Target, a DUF2283 domain-containing protein from Methanobacterium: MINKKPEKMGMEYDLKNDSLFLYKKDKTNYNESIEIGEDFILDFDENSVPISFEMLDVSKILGVKKFSVKNLKKLSGVIGISKDSIRIKLEFIVPAHREKLKKPVLFEVPNDFNLPNTITNLDLAKA

Starting antibody Fv, with heavy (HC) and light (LC) chains each numbered sequentially: VH: QVQLQQSGSELVRPGASVKLSCKASGYTFTDFDMHWVKQRPGQGLEWIGTIDPEDGEAYYDEKFKNKATLTVDTSSSTAFMQLSSLTSEDSAVYFCTRHSFLYFDEDDFNYWGQGTLVTVSA VL: QAVVTQESALTTSPGETVTLTCRSSTGAGRGVVAVNWVQEKPDHFFTGLIGDFSYRLPGVPARFSGSLIGHKAALTITGAQTEDESVYFCALYNGYQWVFGGGTKLTVL

A model of the two together, with the target as the first chain:
């Protein structure tokens, strides 16, 4: 049985600019980036494998305060590249007042980049 | 072969509480959220809420925050919904259904329990 | 409070193409994250058809397709068959909760 285990990603949140950067913790050879709409930049290595991404206007997209993004409890995601489309699905768990909020985000663009089919699962690594 | 087996029909009096169960099999219980949905006769579907079996956190539609309580027992792969302070408006068929936003191929409300009829009568 | 609207009933004939629509009072813009389509057959037999706006679930016949047309979600059945006579629900995730539509009763005569 094939089990798709998530990549454990590092995270940096730039509070001032409201941008979130997730990256593979292992050494990688960056090659190119693509823009996924106005709010995502997806980075690839020389083998066309996703290695990092940047999400812009995160607190605005989630409809929460920046402090909630800074103190997020969990982040899981999947990046799917098919012949027709590139999809990024993210699921944030953030604090808001005395609650936890689950905030899914989906972004999709046509695969006009001739990228090979892949599925990359990711989780935010702890400590 | 994913299966969701719900508990049997309930006939209850107004003001009482009832606890419905949904036993999951054929998949890793903690990989998917469990959703609960209400259907009254001749009506559409109402989403009640969801629970994440991995951490036990539940999220509710505002209309159901003071009506429903969702829990799980991961050792038995069973989800529960307790309905409190029952009135005639709570008479309905209640379904559990599996969903995970983060899977592309095995989610999206594709598997449903058979439904549990709750009848609230004086 | 978001409301999801579907046609209450539609009638088609075998071999015809029919499109069911689903719209939210808040629109299908940046705040709608997912659209799913579910089929109910007699005796409360529910199965999923479409996830993520357009993704056809495993085992779903190719005549079913999901799409976005403007600010509405659409389910199209190309070449309807008599067994497609069912009630079809859409479900929208608006960033805070799922909201189901009232369902469209499809009759195939």
């Amino acid at each position: 049985m094939i089990n798709k285990k998530p990549e454990k990603m590092g995270m940096e949140y730039d509070l001032k600019n409201d941008s979130l950067f997730l990256y593979k913790k292992d050494k990688t050879n960056y090659n190119e980036s693509i823009e996924i709409g106005e709010d995502f930049i997806l980075d690839f290595d020389e083998n066309s494998v996703p290695i990092s991404f940047e999400m812009l206007d995160v607190s605005k997209i989630l409809g929460v305060k920046k402090f909630s993004v800074k103190n997020l409890k969990k982040l899981s995601g999947v990046i799917g590249i098919s012949k027709d489309s590139i999809r990024i699905k993210l699921e944030f768990i953030v604090p808001a007042h005395r609650e936890k909020l689950k905030k899914p985000v989906l972004f999709e663009v046509p695969n006009d980049f001739n990228l090979p089919n892949t599925i990359t699962n990711l989780d935010l690594a702890k400590a | 072969q994913v299966q969701l087996q719900q508990s049997g029909s309930e006939l209850v009096r107004p003001g009482a509480s009832v606890k419905l169960s949904c036993k999951a099999s054929g998949y890793t219980f903690t990989d998917f959220d469990m959703h609960w949905v209400k259907q009254r006769p001749g009506q559409g579907l109402e989403w009640i809420g969801t629970i994440d079996p991995e951490d036990g956190e539940a999220y509710y539609d505002e209309k159901f925050k003071n009506k429903a309580t969702l829990t799980v027992d991961t050792s038995s792969s069973t989800a529960f919904m307790q309905l409190s302070s029952l009135t005639s408006e709570d008479s309905a068929v209640y379904f559990c259904t599996r969903h995970s936003f983060l899977y592309f191929d095995e989610d999206d409300f594709n598997y449903w329990g058979q439904g549990t009829l709750v009848t609230v009568s004086a | 409070q978001a409301v999801v609207t579907q046609e209450s009933a539609l009638t088609t004939s075998p071999g015809e193409t029919v499109t069911l629509t689903c719209r939210s009072s808040t629109g299908a813009g940046r705040g709608v994250v997912a659209v799913n389509w579910v089929q109910e057959k007699p005796d409360h037999f529910f199965t999923g058809l479409i996830g993520d706006f357009s993704y056809r679930l495993p085992g779903v016949p190719a005549r079913f397709s999901g799409s976005l047309i403007g600010h509405k979600a659409a389910l199209t059945i190309t070449g309807a068959q008599t067994e497609d006579e069912s009630v079809y629900f859409c479900a929208l995730y608006n960033g805070y909760q799922w909201v189901f539509g009232g369902g469209t009763k499809l009759t195939v005569l």

All structures and binding outcomes here are computed predictions, and none has been measured.

## Step 1: HC 33 and 59

Problem: HC Asp33 forms a salt bridge with target Lys102 but sits near the like-charged Glu91, while HC Tyr59 rests against Leu101 and Lys102. What follows from mutating aspartate 33 to glutamine and tyrosine 59 to methionine?

Solution: The variant ranks lower, with no reliable pose. Losing the salt bridge and ring may cost more than easing the repulsion gains.

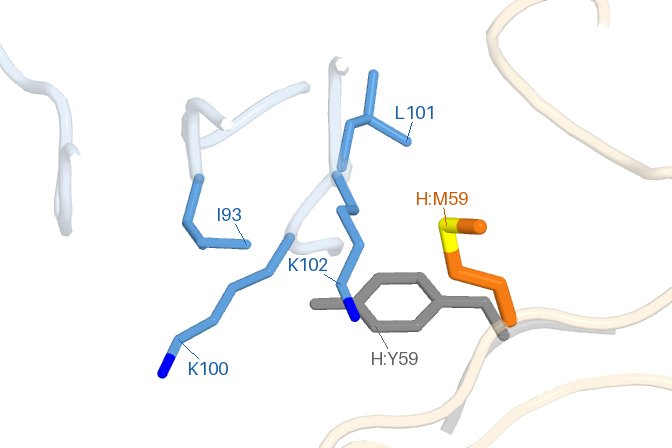
HC Tyr59 to methionine, overlaid on the earlier pose near target Leu101 and Lys102, with the old side chain gray, the new orange and target residues blue. Dashes in these pictures mark polar contacts in a single prediction; the description keeps to bonds found in a majority of the models.

## Step 2: HC 59 and 101

Problem: HC Phe101, in CDR-H3, lies against target Lys89, Pro104, Val105 and Leu106, and its backbone hydrogen-bonds to Lys89. How does phenylalanine 101 to tryptophan fare alongside HC tyrosine 59 to glutamate, beside target Leu101 and Lys102?

Solution: The pair is predicted to destabilize the complex, and its pose is uncertain. Tryptophan may be too bulky, or glutamate a poor replacement for a packing ring.

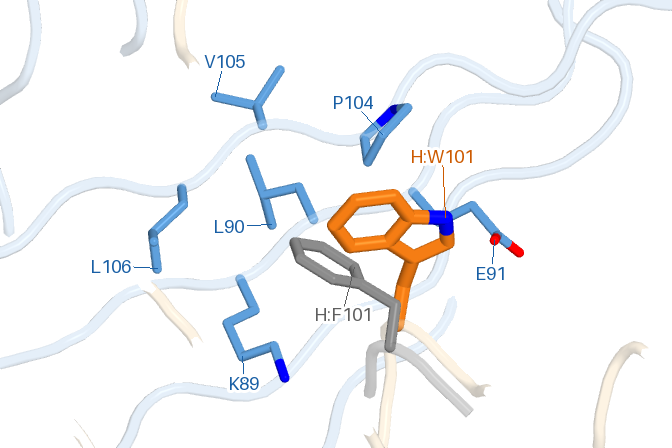
HC Phe101 to tryptophan, with target Lys89 and Pro104 to Leu106.

## Step 3: HC 102 and 104

Problem: HC Leu102 touches target Ser76, Gly77 and Lys89 to Glu91. HC Phe104 covers Val78 to Gly80, Arg87 and Lys89. What if they trade, leucine 102 to phenylalanine and phenylalanine 104 to leucine?

Solution: The swap ranks lower and cannot be placed confidently. The composition is unchanged, so shape probably matters on these target strands.

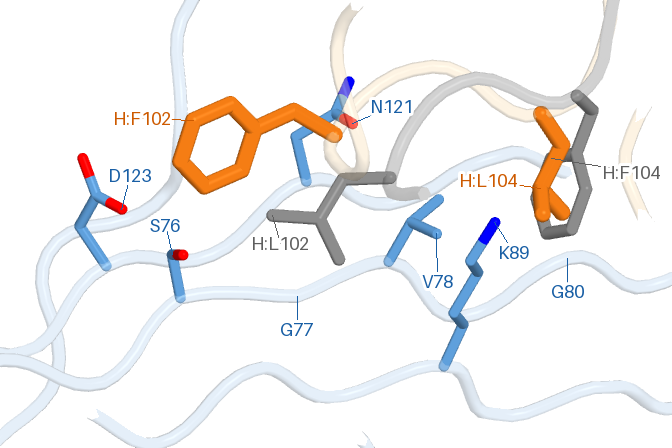
HC Leu102 to phenylalanine and Phe104 to leucine, near target Ser76 to Val78 and Lys89.

## Step 4: Polar side chains in CDR-H3

Problem: On those same strands, what about HC leucine 102 to glutamine and phenylalanine 104 to arginine?

Solution: This ranks lower too, without a dependable pose. Both mutations give up hydrophobic surface, and arginine may be repelled by target Arg87 and Lys89.

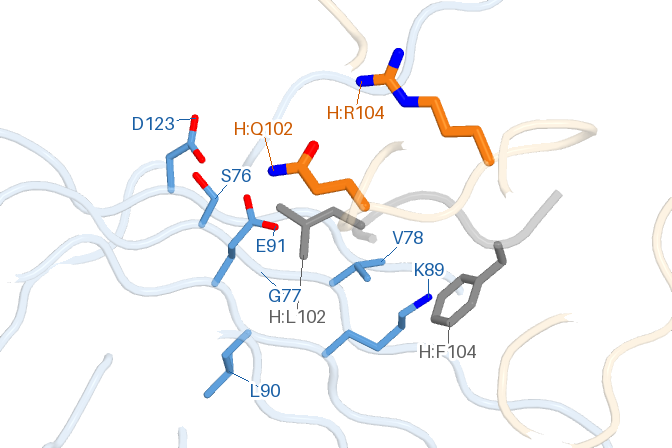
HC Leu102 to glutamine and Phe104 to arginine, overlaid on the earlier pose near target Val78 and Lys89.

## Step 5: LC 55

Problem: LC Tyr55, in CDR-L2, only grazes target Arg87. What does tyrosine 55 to histidine do?

Solution: It is predicted to stabilize the complex and is kept. LC His55 nestles against target Arg87 and Glu108 and hydrogen-bonds to Glu108. The smaller polar ring likely fits this charged pair better.

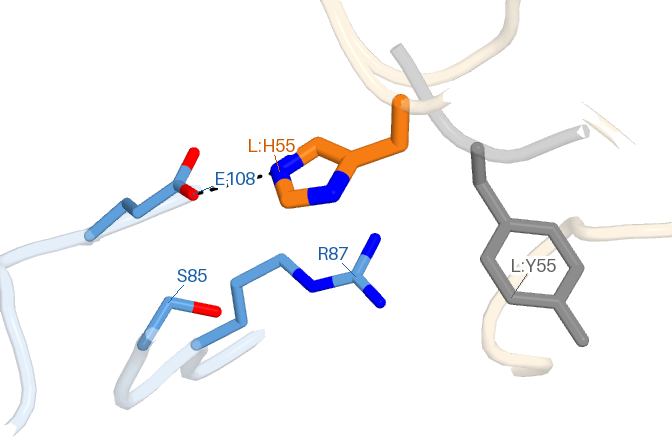
LC Tyr55 to histidine, with target Ser85, Arg87 and Glu108.

## Step 6: HC 101 and LC 52

Problem: LC Asp52 forms salt bridges with target Arg87 and Lys89, and HC Phe101 also lies against Lys89. What comes of HC phenylalanine 101 to tyrosine with LC aspartate 52 to glutamine?

Solution: The design ranks far lower, and no trustworthy pose emerges. Removing the charge that meets the basic pair is a plausible cause, though the added hydroxyl may also fit badly.

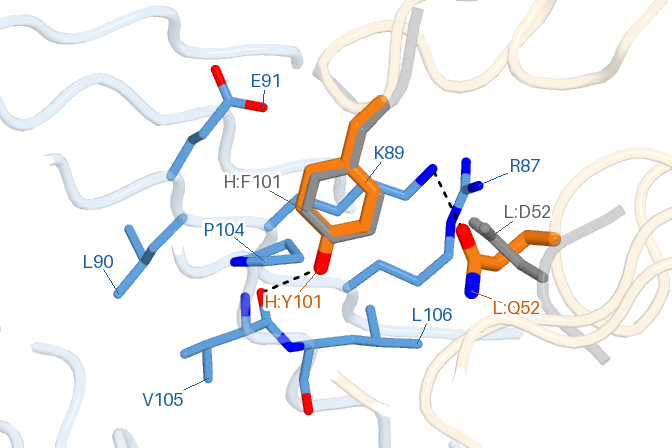
HC Phe101 to tyrosine and LC Asp52 to glutamine, around target Arg87, Lys89 and Leu106.

## Step 7: HC 102 and 104 again

Problem: HC Leu102 still sits over target Ser76 and Gly77, and HC Phe104 over Val78 to Gly80. How do leucine 102 to phenylalanine and phenylalanine 104 to methionine fare?

Solution: They are predicted to destabilize the complex greatly, leaving the pose unresolved. As in step 3, a ring at HC 102 may be too large, though neither step isolates it.

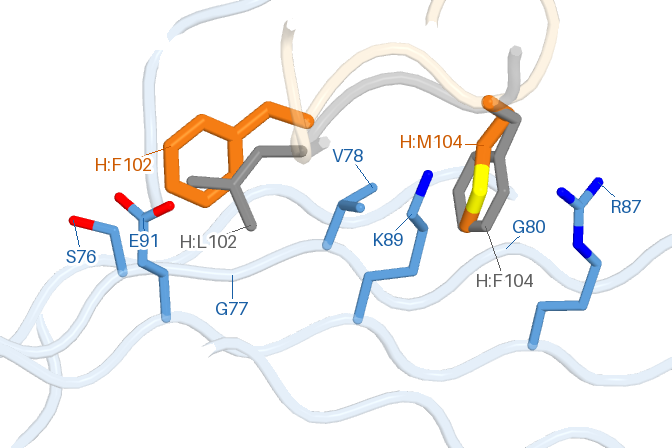
HC Leu102 to phenylalanine and Phe104 to methionine, near target Gly77, Val78 and Lys89.

## Step 8: HC 57 and LC 34

Problem: In the best design so far, neither HC Glu57 nor LC Ala34 steadily touches the target. What happens with glutamate 57 to aspartate and alanine 34 to isoleucine?

Solution: The pair ranks higher and is carried forward. HC Asp57 forms a salt bridge with target Lys100, LC Ile34 reaches Pro104, Val105 and Leu106, and HC Asp52 now pairs with Lys102. Fuller hydrophobic packing and better charge pairing could both contribute.

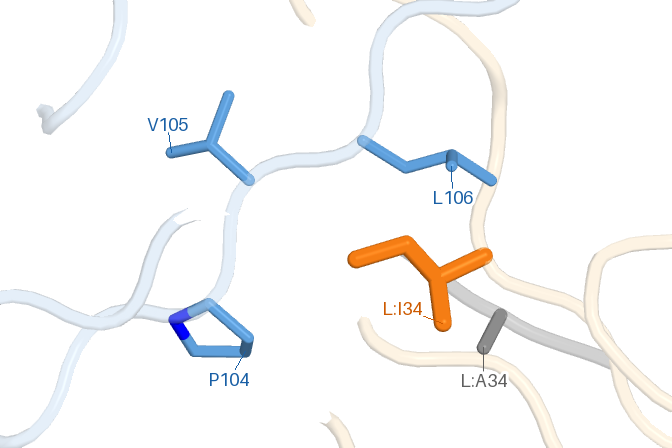
LC Ala34 to isoleucine, with target Pro104, Val105 and Leu106.

## Step 9: HC 59 and LC 55

Problem: HC Tyr59 leans on target Leu101 and Lys102, and LC His55 on Arg87 and Glu108. What is the effect of tyrosine 59 to glutamate and histidine 55 to aspartate?

Solution: The variant ranks lower. HC Glu59 hydrogen-bonds to the target's Lys102 backbone and LC Asp55 pairs with Arg87, but HC Asp57 and Asp105 lose their salt bridges. The new bonds apparently fail to repay these losses, the ring packing and the bond to Glu108.

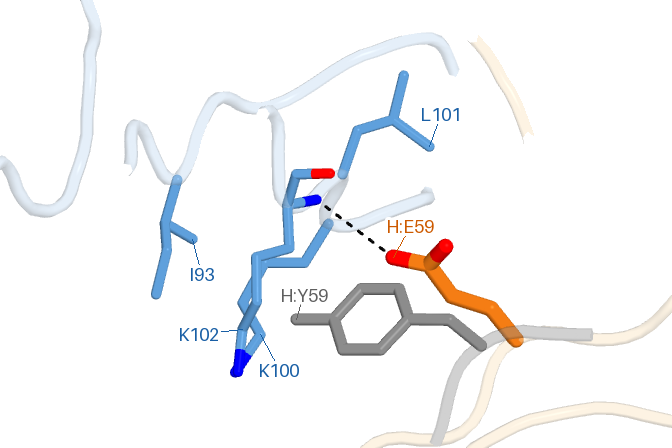
HC Tyr59 to glutamate, with target Lys100, Leu101 and Lys102.

## Step 10: HC 99 and 104

Problem: HC His99 has no steady target contact, while HC Phe104 spans target Val78 to Gly80, Arg87 and Lys89. What about histidine 99 to tyrosine with phenylalanine 104 to methionine?

Solution: This ranks higher, and both mutations stay. HC Tyr99 remains off the target, and HC Met104 touches only Val78, Arg87 and Lys89, so the contacts do not explain the gain. Methionine is tolerated here, which points suspicion in step 7 toward HC Phe102.

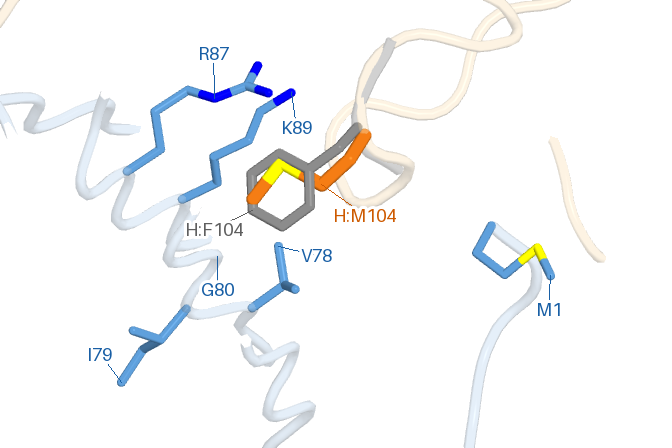
HC Phe104 to methionine, with target Val78 to Gly80, Arg87 and Lys89.

## Step 11: LC 34 and 52

Problem: LC Ile34 covers target Pro104 to Leu106, and LC Asp52 pairs with Arg87 and Lys89. What follows from isoleucine 34 to threonine and aspartate 52 to asparagine?

Solution: A large destabilization is predicted. LC Thr34 loses steady contact, and LC Asn52 merely brushes target Arg87 and Leu106. Despite the similar shapes, hydrophobic bulk and charge are both gone, and either could account for the drop.

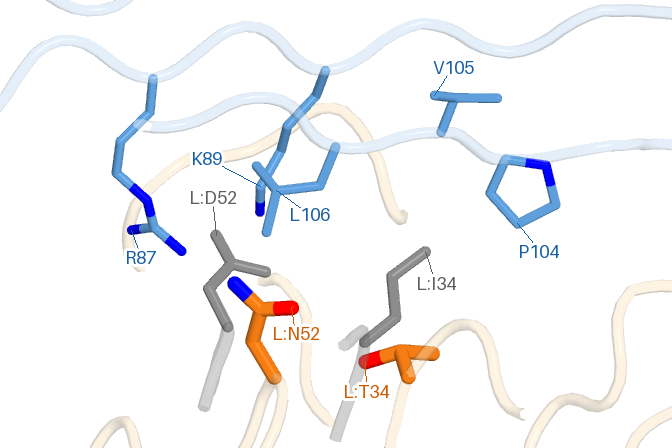
LC Ile34 to threonine and Asp52 to asparagine, with target Arg87, Lys89 and Pro104 to Leu106.

## Step 12: HC 57 and LC 93

Problem: HC Asp57 pairs with target Lys100, and LC Tyr93 rests on Pro104. How do aspartate 57 to glutamate and tyrosine 93 to proline fare?

Solution: Together they rank lower. HC Glu57 keeps the salt bridge, but LC Pro93 hardly reaches target Pro104, and HC Asp52 lets go of Lys102. Proline may pack too little or reshape CDR-L3.

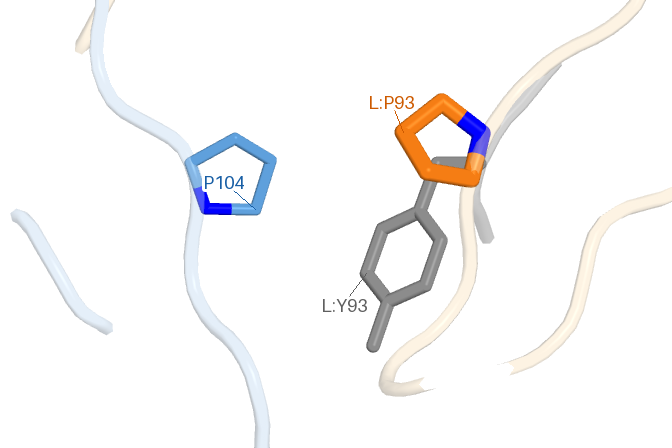
LC Tyr93 to proline beside target Pro104, with the earlier binder overlaid on the new pose.

## Step 13: HC 101 and LC 52 again

Problem: HC Phe101 and LC Asp52 both meet target Lys89 and Leu106. What comes of phenylalanine 101 to leucine with aspartate 52 to tyrosine?

Solution: The result ranks much lower. Both new side chains still touch Lys89 and Leu106, but HC Leu101 lacks the backbone hydrogen bond and LC Tyr52 forms no salt bridges. Packing alone seems unable to replace those polar links.

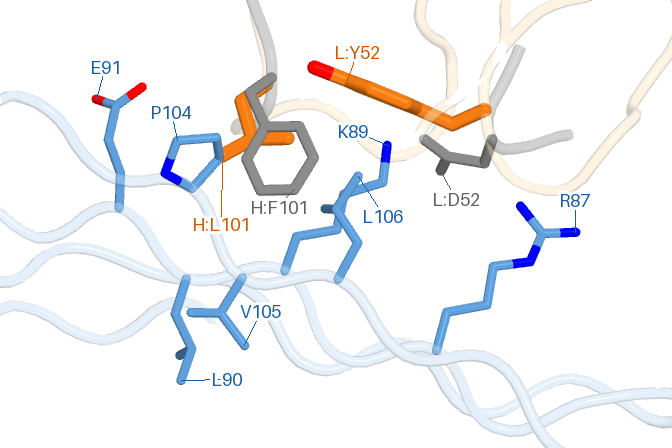
HC Phe101 to leucine and LC Asp52 to tyrosine, around target Arg87, Lys89 and Leu106.

## Step 14: HC 33 and 101

Problem: HC Asp33 pairs with target Lys102, and HC Phe101 reaches from Lys89 across to Leu106. What about aspartate 33 to glutamine with phenylalanine 101 to alanine?

Solution: This is predicted to destabilize the complex severely, with no credible pose. Alanine probably leaves a gap where the ring sat, while glutamine gives up a salt bridge.

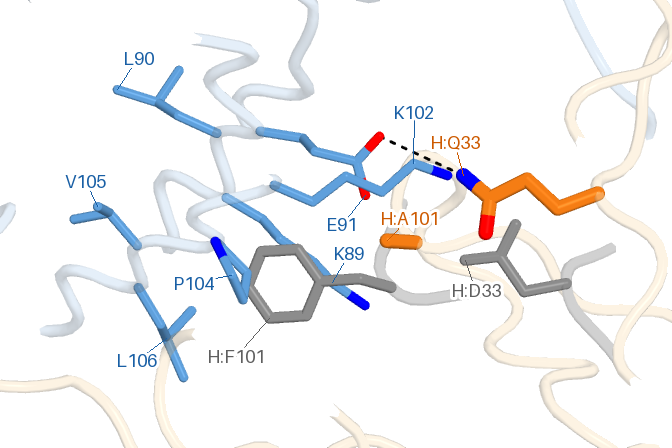
HC Asp33 to glutamine and Phe101 to alanine, near target Lys89, Lys102 and Pro104.

## Step 15: HC 101 and LC 93

Problem: HC Phe101 and LC Tyr93 both press on target Pro104. What happens with phenylalanine 101 to methionine and tyrosine 93 to methionine?

Solution: The variant ranks lower. Both still touch Pro104, and HC Met101 keeps the backbone bond to target Lys89, but it loses Leu90 and Leu106 while gaining Glu91. Flexible chains may cover this surface less well than rings.

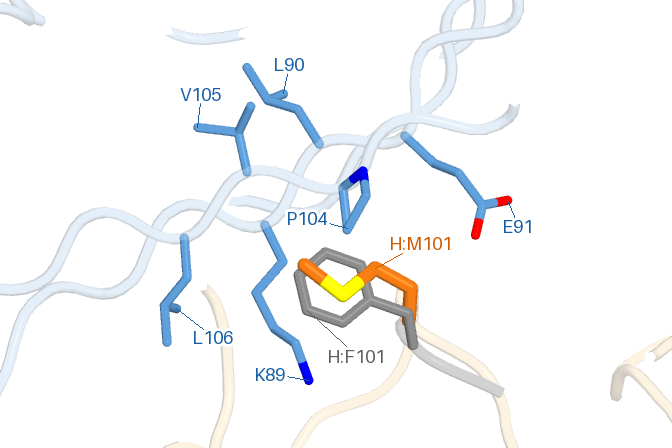
HC Phe101 to methionine, with target Lys89 to Glu91 and Pro104 to Leu106.

## Step 16: HC 100 and 106

Problem: HC Ser100 and Glu106, in CDR-H3, make no steady target contact. What do serine 100 to asparagine and glutamate 106 to glutamine do?

Solution: They are predicted to stabilize the complex and are kept. Neither new residue steadily touches the target, though HC Leu102 now reaches target Val78. The loop may settle differently, but the contacts give no clear reason.

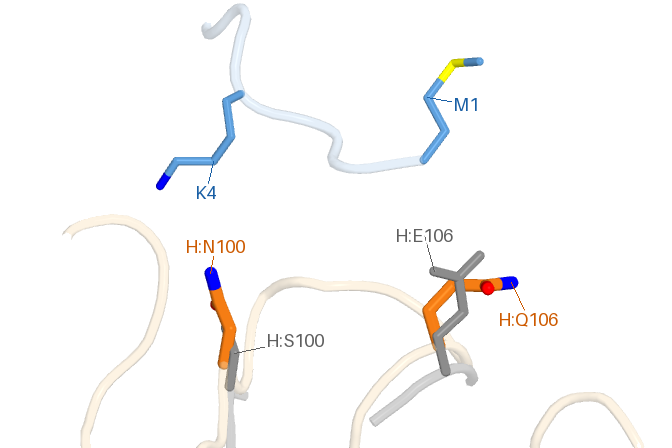
HC Ser100 to asparagine and Glu106 to glutamine, with target Met1 and Lys4.

## What this target wants

The best design overall comes from step 16. It ranks far higher than the start and has a confidently predicted interface. It carries HC Asp57, Tyr99, Asn100, Met104 and Gln106, plus LC Ile34 and His55.

Final sequence: VH: QVQLQQSGSELVRPGASVKLSCKASGYTFTDFDMHWVKQRPGQGLEWIGTIDPEDGDAYYDEKFKNKATLTVDTSSSTAFMQLSSLTSEDSAVYFCTRYNFLYMDQDDFNYWGQGTLVTVSA VL: QAVVTQESALTTSPGETVTLTCRSSTGAGRGVVIVNWVQEKPDHFFTGLIGDFSHRLPGVPARFSGSLIGHKAALTITGAQTEDESVYFCALYNGYQWVFGGGTKLTVL

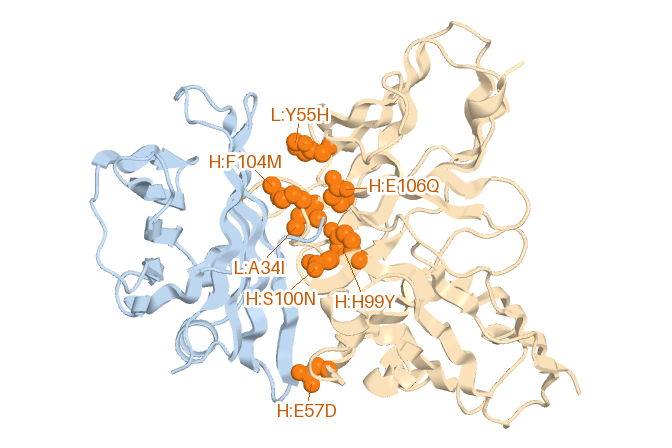
The final complex, target pale blue and binder pale orange, with side chains that differ from the start as orange spheres.

The predictions favor fitted hydrophobic side chains on the target's strands: HC Phe101 and LC Ile34 over Pro104 to Leu106, LC Tyr93 on Pro104, HC Leu102 and Met104 around Val78 and Lys89, and HC Tyr59 along Lys100 to Lys102.

They also favor acids facing the target's basic residues: LC Asp52 for Arg87 and Lys89, HC Asp33 and Asp52 for Lys102, and HC Asp57 for Lys100. Histidine at LC 55 suits Arg87 and Glu108, and is the only mutation tested alone.

Since all the others come in pairs, the cautions are tentative. The predictions argue against replacing HC Phe101 or Leu102, neutralizing LC Asp52 or HC Asp33, and giving up the rings at HC 59 and LC 93.